# Paired mutations in a nanobody modeled against a MarR family regulator

Target, a DNA-binding MarR family transcriptional regulator: MTPLLERLGALVHQSVRDDAARHGLLPIHVLVLGYLARANRYSDLPIAIAEYFGITRGTVSQSLAVLEGKGLLVKEPDERHGRRIHLRMTRAGRAVLNDSWTQRIEQELTSLAPGAAALEESLHGVLVTLQRLNGRRPFGVCSQCAHFLREPRGARCGLTGEALATEQTLKICREWTAAAGEAA

Starting nanobody (VHH): QVQLQESGGGLVQPGGSLRLSCAASGRIFKKSAMSWFRQAPGKEREFVAVAYGNGRGTFYADSVQGRFTVSRDDAKNTVYLQMNSLKPEDTAVYYCAIVSPYYSGIGLFYWGQGTQVTVSA

Structure prediction before any mutation:
Amino acid sequence: MTPLLERLGALVHQSVRDDAARHGLLPIHVLVLGYLARANRYSDLPIAIAEYFGITRGTVSQSLAVLEGKGLLVKEPDERHGRRIHLRMTRAGRAVLNDSWTQRIEQELTSLAPGAAALEESLHGVLVTLQRLNGRRPFGVCSQCAHFLREPRGARCGLTGEALATEQTLKICREWTAAAGEAA
Amino acid sequence: QVQLQESGGGLVQPGGSLRLSCAASGRIFKKSAMSWFRQAPGKEREFVAVAYGNGRGTFYADSVQGRFTVSRDDAKNTVYLQMNSLKPEDTAVYYCAIVSPYYSGIGLFYWGQGTQVTVSA
Repeated sequence: MTPLLERLGALVHQSVRDDAARHGLLPIHVLVLGYLARANRYSDLPIAIAEYFGITRGTVSQSLAVLEGKGLLVKEPDERHGRRIHLRMTRAGRAVLNDSWTQRIEQELTSLAPGAAALEESLHGVLVTLQRLNGRRPFGVCSQCAHFLREPRGARCGLTGEALATEQTLKICREWTAAAGEAA
Repeated sequence: QVQLQESGGGLVQPGGSLRLSCAASGRIFKKSAMSWFRQAPGKEREFVAVAYGNGRGTFYADSVQGRFTVSRDDAKNTVYLQMNSLKPEDTAVYYCAIVSPYYSGIGLFYWGQGTQVTVSA
């Protein structure tokens, strides 16, 4: 099992590198943009990127400087916490994610039906196991979080007390907590 | 892999109704949010409605509030969008979307291929 995972990881990384090169970028830059497309406002922070990818704060800082310098994202201070910096992709940053190798491989994996669903389930089990063994923070979808609260006029996070825009409820959060009786 | 199959689109006169359906493959469907988005020509894809998982309710874009109803049948892994009082502004390709239960910490959306809704006199 382990040699297969190592070989697969190497080939996936090579594909990401080739995709990034078409945009004058490194693999980490494309991966960070992809992450920001899926991260909610509590997870669009440099520290969340470091936690998600298991890389240093210094590596994140260097990567963000490149992305900002190329106009692919902007840094925005948090209005309530002046030391916290939010990261927002620009239109140019979102365009980097179009026609990615990820999109192309998904089409090929669909052709593996009827076995594709079983493969995804097994890969998810591997992912969860590796996250546990490496002590990594579990990220999860906001609307599936124990702290997700519906209100007549929207949604609220029970942990922060803040109102949640609808698009934020469909994204991942670093503070995600499993609801009672649910697995991650 | 989650596979999404939309149906129910078509041509309708202003004031008419359509019911869209989207069937998803058998997965941990109950906890996933199931959503509808639409994209008009030359515009970015926009949110329409969501049916949250685990009985956590529904929510609508302001432009469709009171006219559209989203519902789900968890036994069939299907989300529906009942569209009433249709307007020419509702003309778009409608996509269903689900956050994959197998990608819990990644937040990857699965998208259908879309179904065309055209509202014209």

The starting model placed CDR2 against target S143, F148, R150, G154 and T166. CDR3 met the target's helical E120, E121 and H124, along with loop residue V141. Numbering runs sequentially along each chain, without an antibody scheme. All structures were computed, so every binding effect is a prediction rather than a measurement. Each design added binder mutations to the incumbent, the best design up to that point.

## Design 1: S35A and V50W

S35A in CDR1 with V50W in CDR2 scored below the starting nanobody. Both original residues grazed target L170, and V50 also brushed T166. The variant could not be placed reliably, perhaps because tryptophan was too bulky there.

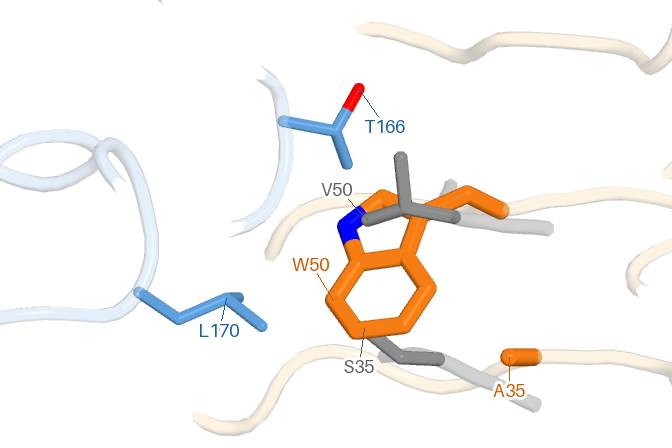
V50W and S35A beside target T166 and L170, with old side chains gray, new ones orange and target residues blue. These views use one predicted model apiece and draw its polar contacts as dashes; the discussion ignores those that don't recur across predictions.

## Design 2: K31R and V50S

The predicted effect of K31R in CDR1 and V50S in CDR2 was negative. K31 had hydrogen-bonded to target Q144 through its backbone, which arginine could also do in principle, while serine removed a small hydrophobic surface near target L170. Without a trustworthy pose, the cause remained open.

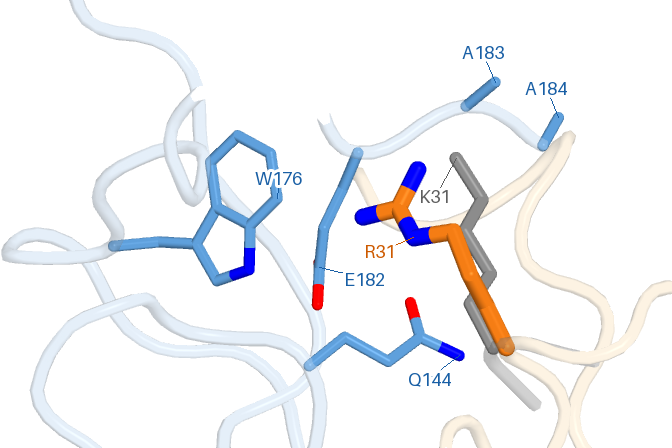
K31R near target Q144, W176 and E182.

## Design 3: F59D and S100N

F59D in CDR2 and S100N in CDR3 gave a design predicted to bind better, and it became the incumbent. F59 had rested against target G154 and T166, whereas aspartate formed a salt bridge with R150 and a hydrogen bond to the G154 backbone. N100 hydrogen-bonded to target E120, where serine had made no lasting contact. Either polar pairing may have helped, although the pose also shifted, bringing binder L108 against target R38 and K171.

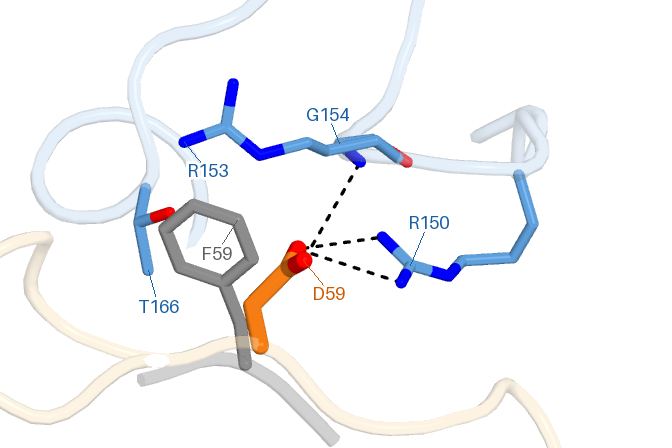
F59D among target R150, R153, G154 and T166.

## Design 4: V50I and N100T

Adding V50I and N100T lowered the score below the incumbent's. The larger isoleucine packed more fully against target T166 and L170, but threonine lost the hydrogen bond to E120. The pose moved, and binder L108 left target R38 and K171. These losses may have outweighed the added packing.

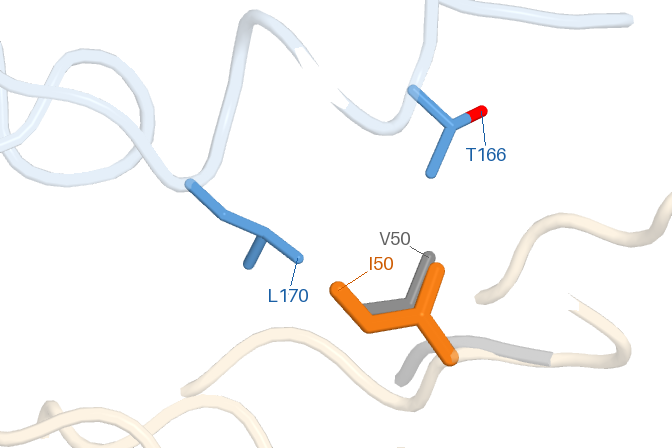
V50I beside target T166 and L170.

## Design 5: R56P and Y102F

With R56P in CDR2 and Y102F in CDR3, the nanobody was predicted to bind far worse. R56 had lain against target F148 and hydrogen-bonded to the S143 and C145 backbones, while its own backbone bonded to R150. Proline, which is rigid and lacks an amide hydrogen, kept none of this, and binder D59 lost its salt bridge. F102 retained tyrosine's packing on target E120, E121 and H124, making proline the likelier cause.

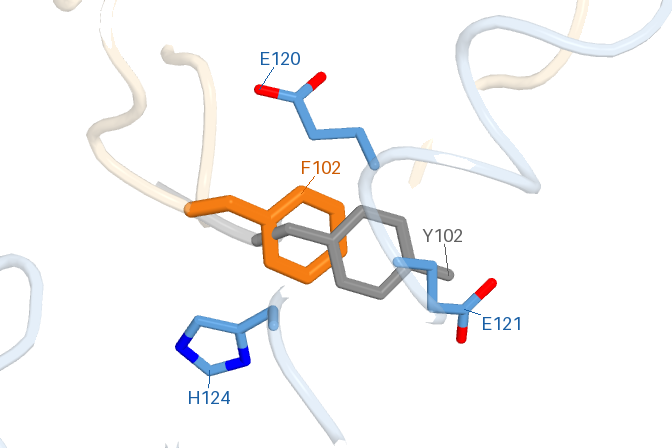
Y102F against target E120, E121 and H124.

## Design 6: Y52R and Y103W

Y52R in CDR2 and Y103W in CDR3 had a strongly negative predicted effect. Binder Y52 had packed among target S143, F148, R150 and T169, hydrogen-bonding to the last, and binder Y103 had rested on R38, V141 and I172. No reliable complex emerged. Losing a fitted ring, placing a positive charge beside target R150 or crowding position 103 could each have contributed.

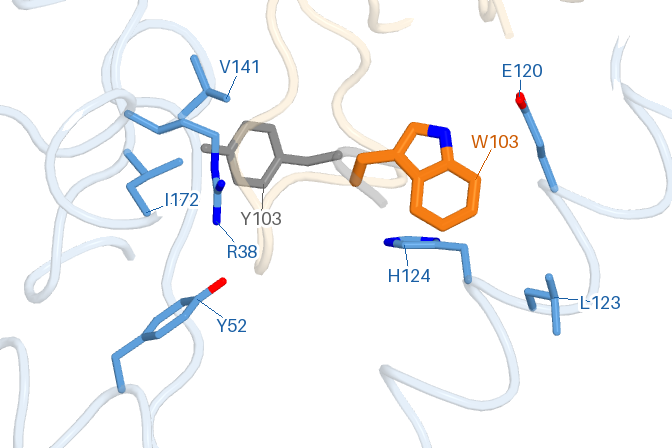
Y103W near target R38, V141 and I172.

## Design 7: D59F and V99I

The reversion D59F, paired with V99I in CDR3, scored below the incumbent. Phenylalanine returned to target G154 and T166, giving up the R150 salt bridge and the hydrogen bond to G154. In a shifted pose, I99 kept valine's contact with target V141 and also reached L170, which apparently did not compensate.

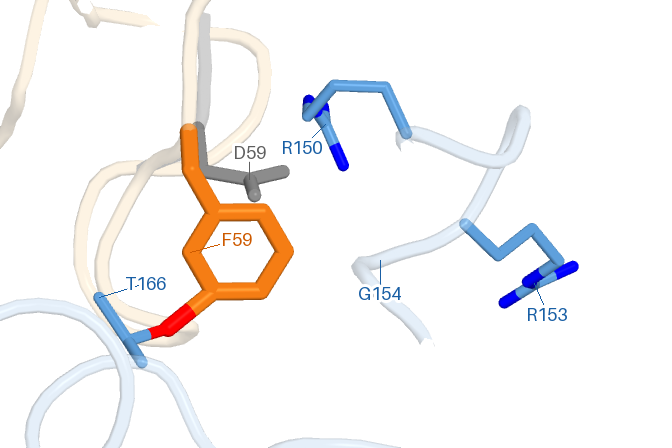
D59F beside target R150, G154 and T166.

## Design 8: K31T and S35W

Two CDR1 mutations, K31T and S35W, yielded a design predicted to bind much worse. K31 had only skimmed target Q144 and E182, and S35 had skimmed L170, so the old contacts explained little. The pose was uncertain, possibly because tryptophan could not fit in a serine's space.

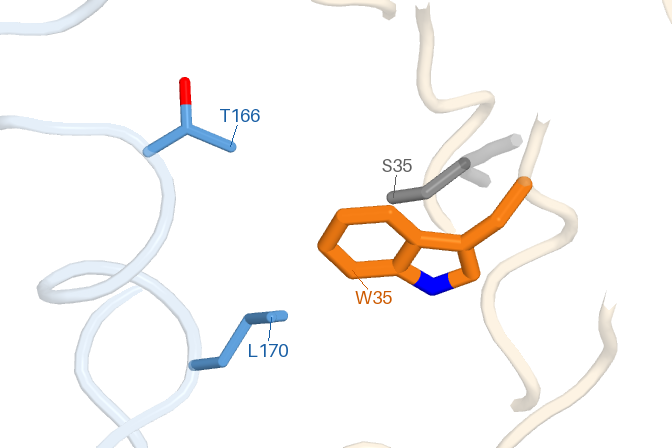
S35W near target T166 and L170.

## Design 9: R27G and R56K

The predicted effect of R27G in CDR1 with R56K in CDR2 was roughly neutral, and the incumbent stayed. Glycine gave up arginine's packing and hydrogen bond at target A117. K56 lost the bonds to the target S143 and C145 backbones but kept the F148 packing and its backbone bond to R150. The lost contacts therefore seemed dispensable, unless other changes offset them.

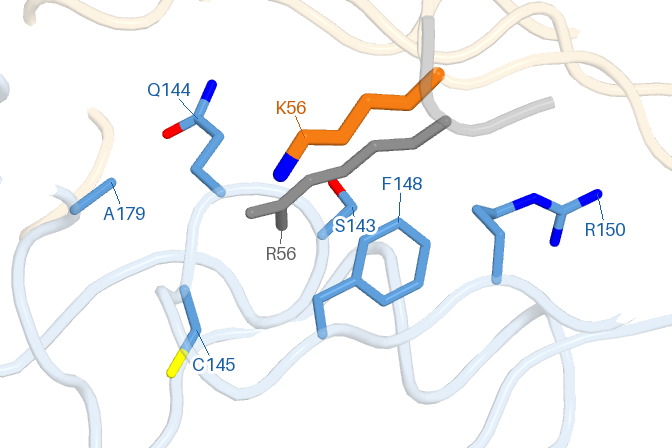
R56K near target S143, C145, F148 and R150.

## Design 10: D59F and I106G

D59F combined with I106G in CDR3 scored far below the incumbent. The mutations removed the carboxylate that paired with target R150 and the side chain that leaned on target Q103. Glycine may also have loosened the loop, but the model was too uncertain to tell.

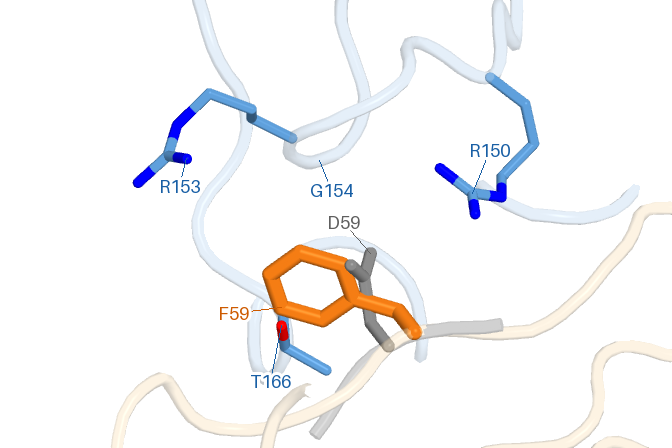
D59F among target R150, R153, G154 and T166.

## Design 11: Y52N and Y103L

For Y52N and Y103L, the predicted effect was sharply negative. Asparagine could offer a hydrogen bond but little of tyrosine's broad surface against target F148 and R150, and leucine replaced the ring beside target R38, V141 and I172. No dependable pose was found, and as in design 6, both tyrosines had changed together.

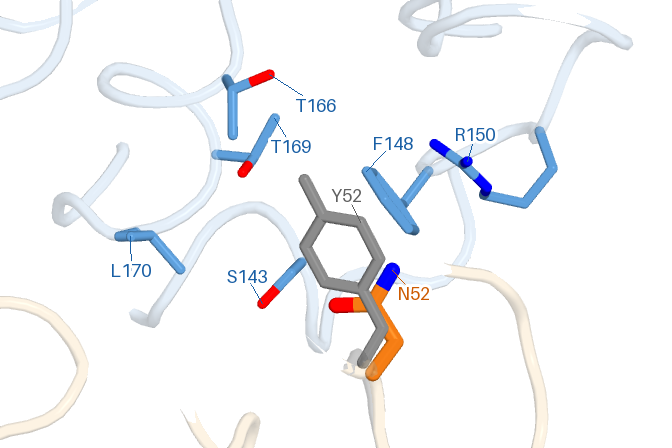
Y52N, laid onto the earlier design's pose, near target S143, F148, R150 and T169.

## Design 12: D59F and I106L

A nanobody carrying D59F and I106L was predicted to bind far worse. F59 again traded the salt bridge with target R150 for packing on G154 and T166. As the pose shifted, L106 met target L127 and R38 instead of Q103, and binder L108 lost its packing. The repeated declines with D59F pointed to the value of aspartate, although the reversion was never tested alone.

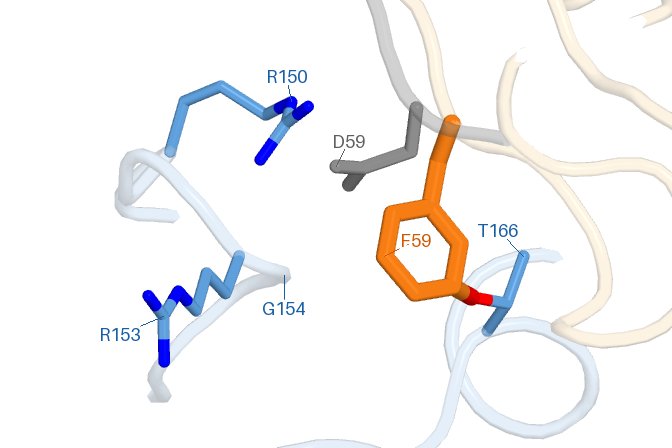
D59F next to target R150, G154 and T166.

## Design 13: R56K and N100H

R56K with N100H scored far above the incumbent and replaced it. K56 kept the packing on target F148 and the backbone bond to R150, while H100 only grazed target E120, losing asparagine's hydrogen bond. These local contacts did not explain the gain. The pose shifted, bringing binder Q1 to target E106, T110 and E120, while binder L108 and F109 lost packing. The neutral design 9 hinted that histidine mattered, but R27G confounded that comparison.

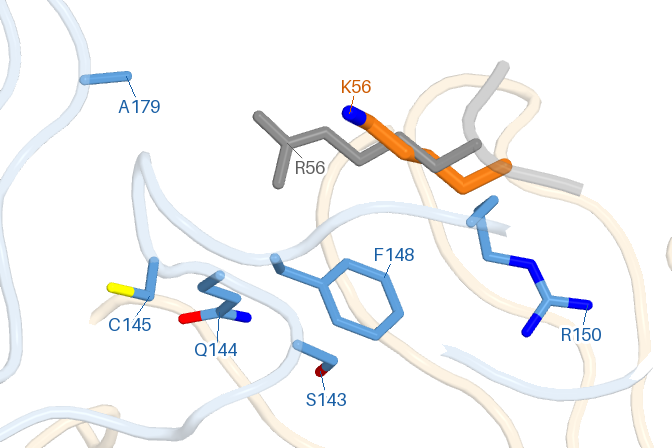
R56K beside target S143, C145, F148 and R150.

## Design 14: Y52T and Y110F

Y52T in CDR2 and Y110F in CDR3 were predicted to make binding much worse than the new incumbent's. Threonine removed the ring lying among target S143, F148, R150 and T169, and phenylalanine lacked the hydroxyl for a hydrogen bond to target E120. The variant had no convincing placement, and either loss could have been responsible.

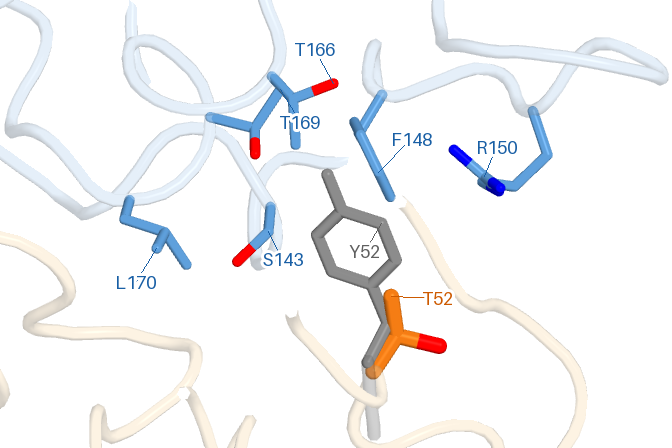
Y52T, laid onto the earlier design's pose, near target S143, F148, R150 and T169.

## Design 15: P101F and G105L

The CDR3 mutations P101F and G105L scored about level with the incumbent and were not kept. F101 packed on target H124, which proline had only brushed. L105 lay against target H124, L127 and W176, replacing glycine's backbone bond to target Y52. The extra hydrophobic contact brought no clear predicted benefit, perhaps because contacts elsewhere were lost.

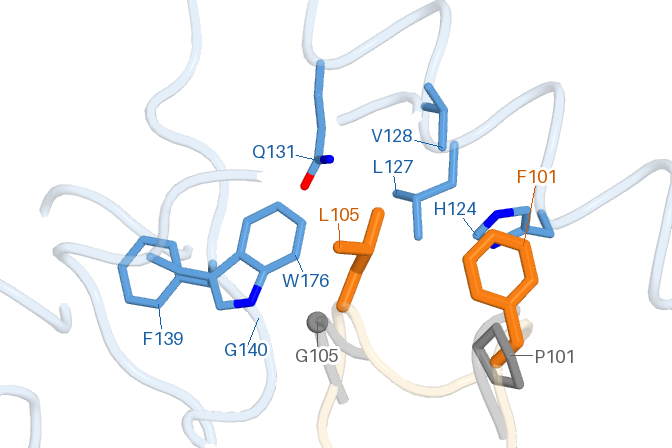
G105L and P101F near target H124, L127 and W176.

## The final design and the target's preferences

Design 13 was the best overall, carrying R56K, F59D and S100H relative to the start. It was predicted to bind far better than the starting nanobody, with moderate confidence in the modeled interface.

Final sequence: QVQLQESGGGLVQPGGSLRLSCAASGRIFKKSAMSWFRQAPGKEREFVAVAYGNGKGTDYADSVQGRFTVSRDDAKNTVYLQMNSLKPEDTAVYYCAIVHPYYSGIGLFYWGQGTQVTVSA

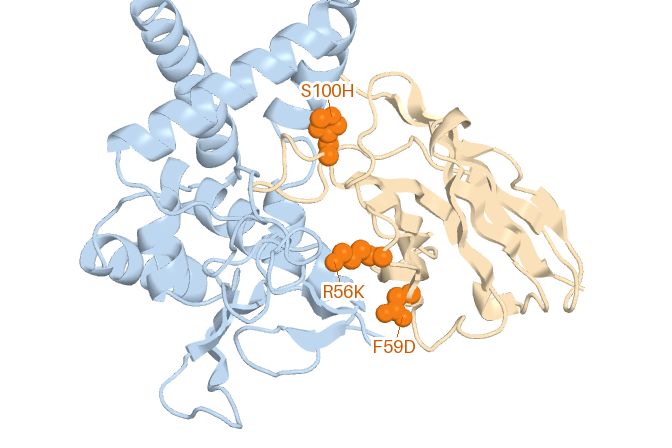
The final complex, with the target pale blue, the binder pale orange and side chains that differ from the start as orange spheres.

The predictions favored a CDR2 fitted around target F148 and R150: tyrosine at binder position 52 for packing and a hydrogen bond to T169, lysine or arginine at 56 to lie along F148, and aspartate at 59 to pair with R150. In CDR3, the best design presented an aromatic ring at 102 to target E120, E121 and H124, and tyrosines at 103 and 110 hydrogen-bonded to E120. It had histidine at 100, for reasons the contacts left unclear.

The predictions disfavored designs that replaced binder Y52 or Y103, restored phenylalanine at 59, put proline at 56, altered V50 or placed tryptophan at 35. Because mutations came in pairs, these individual preferences remained inferences. Added hydrophobic packing brought no clear predicted gain, and the models favored keeping the aromatic and charged contacts around target R150.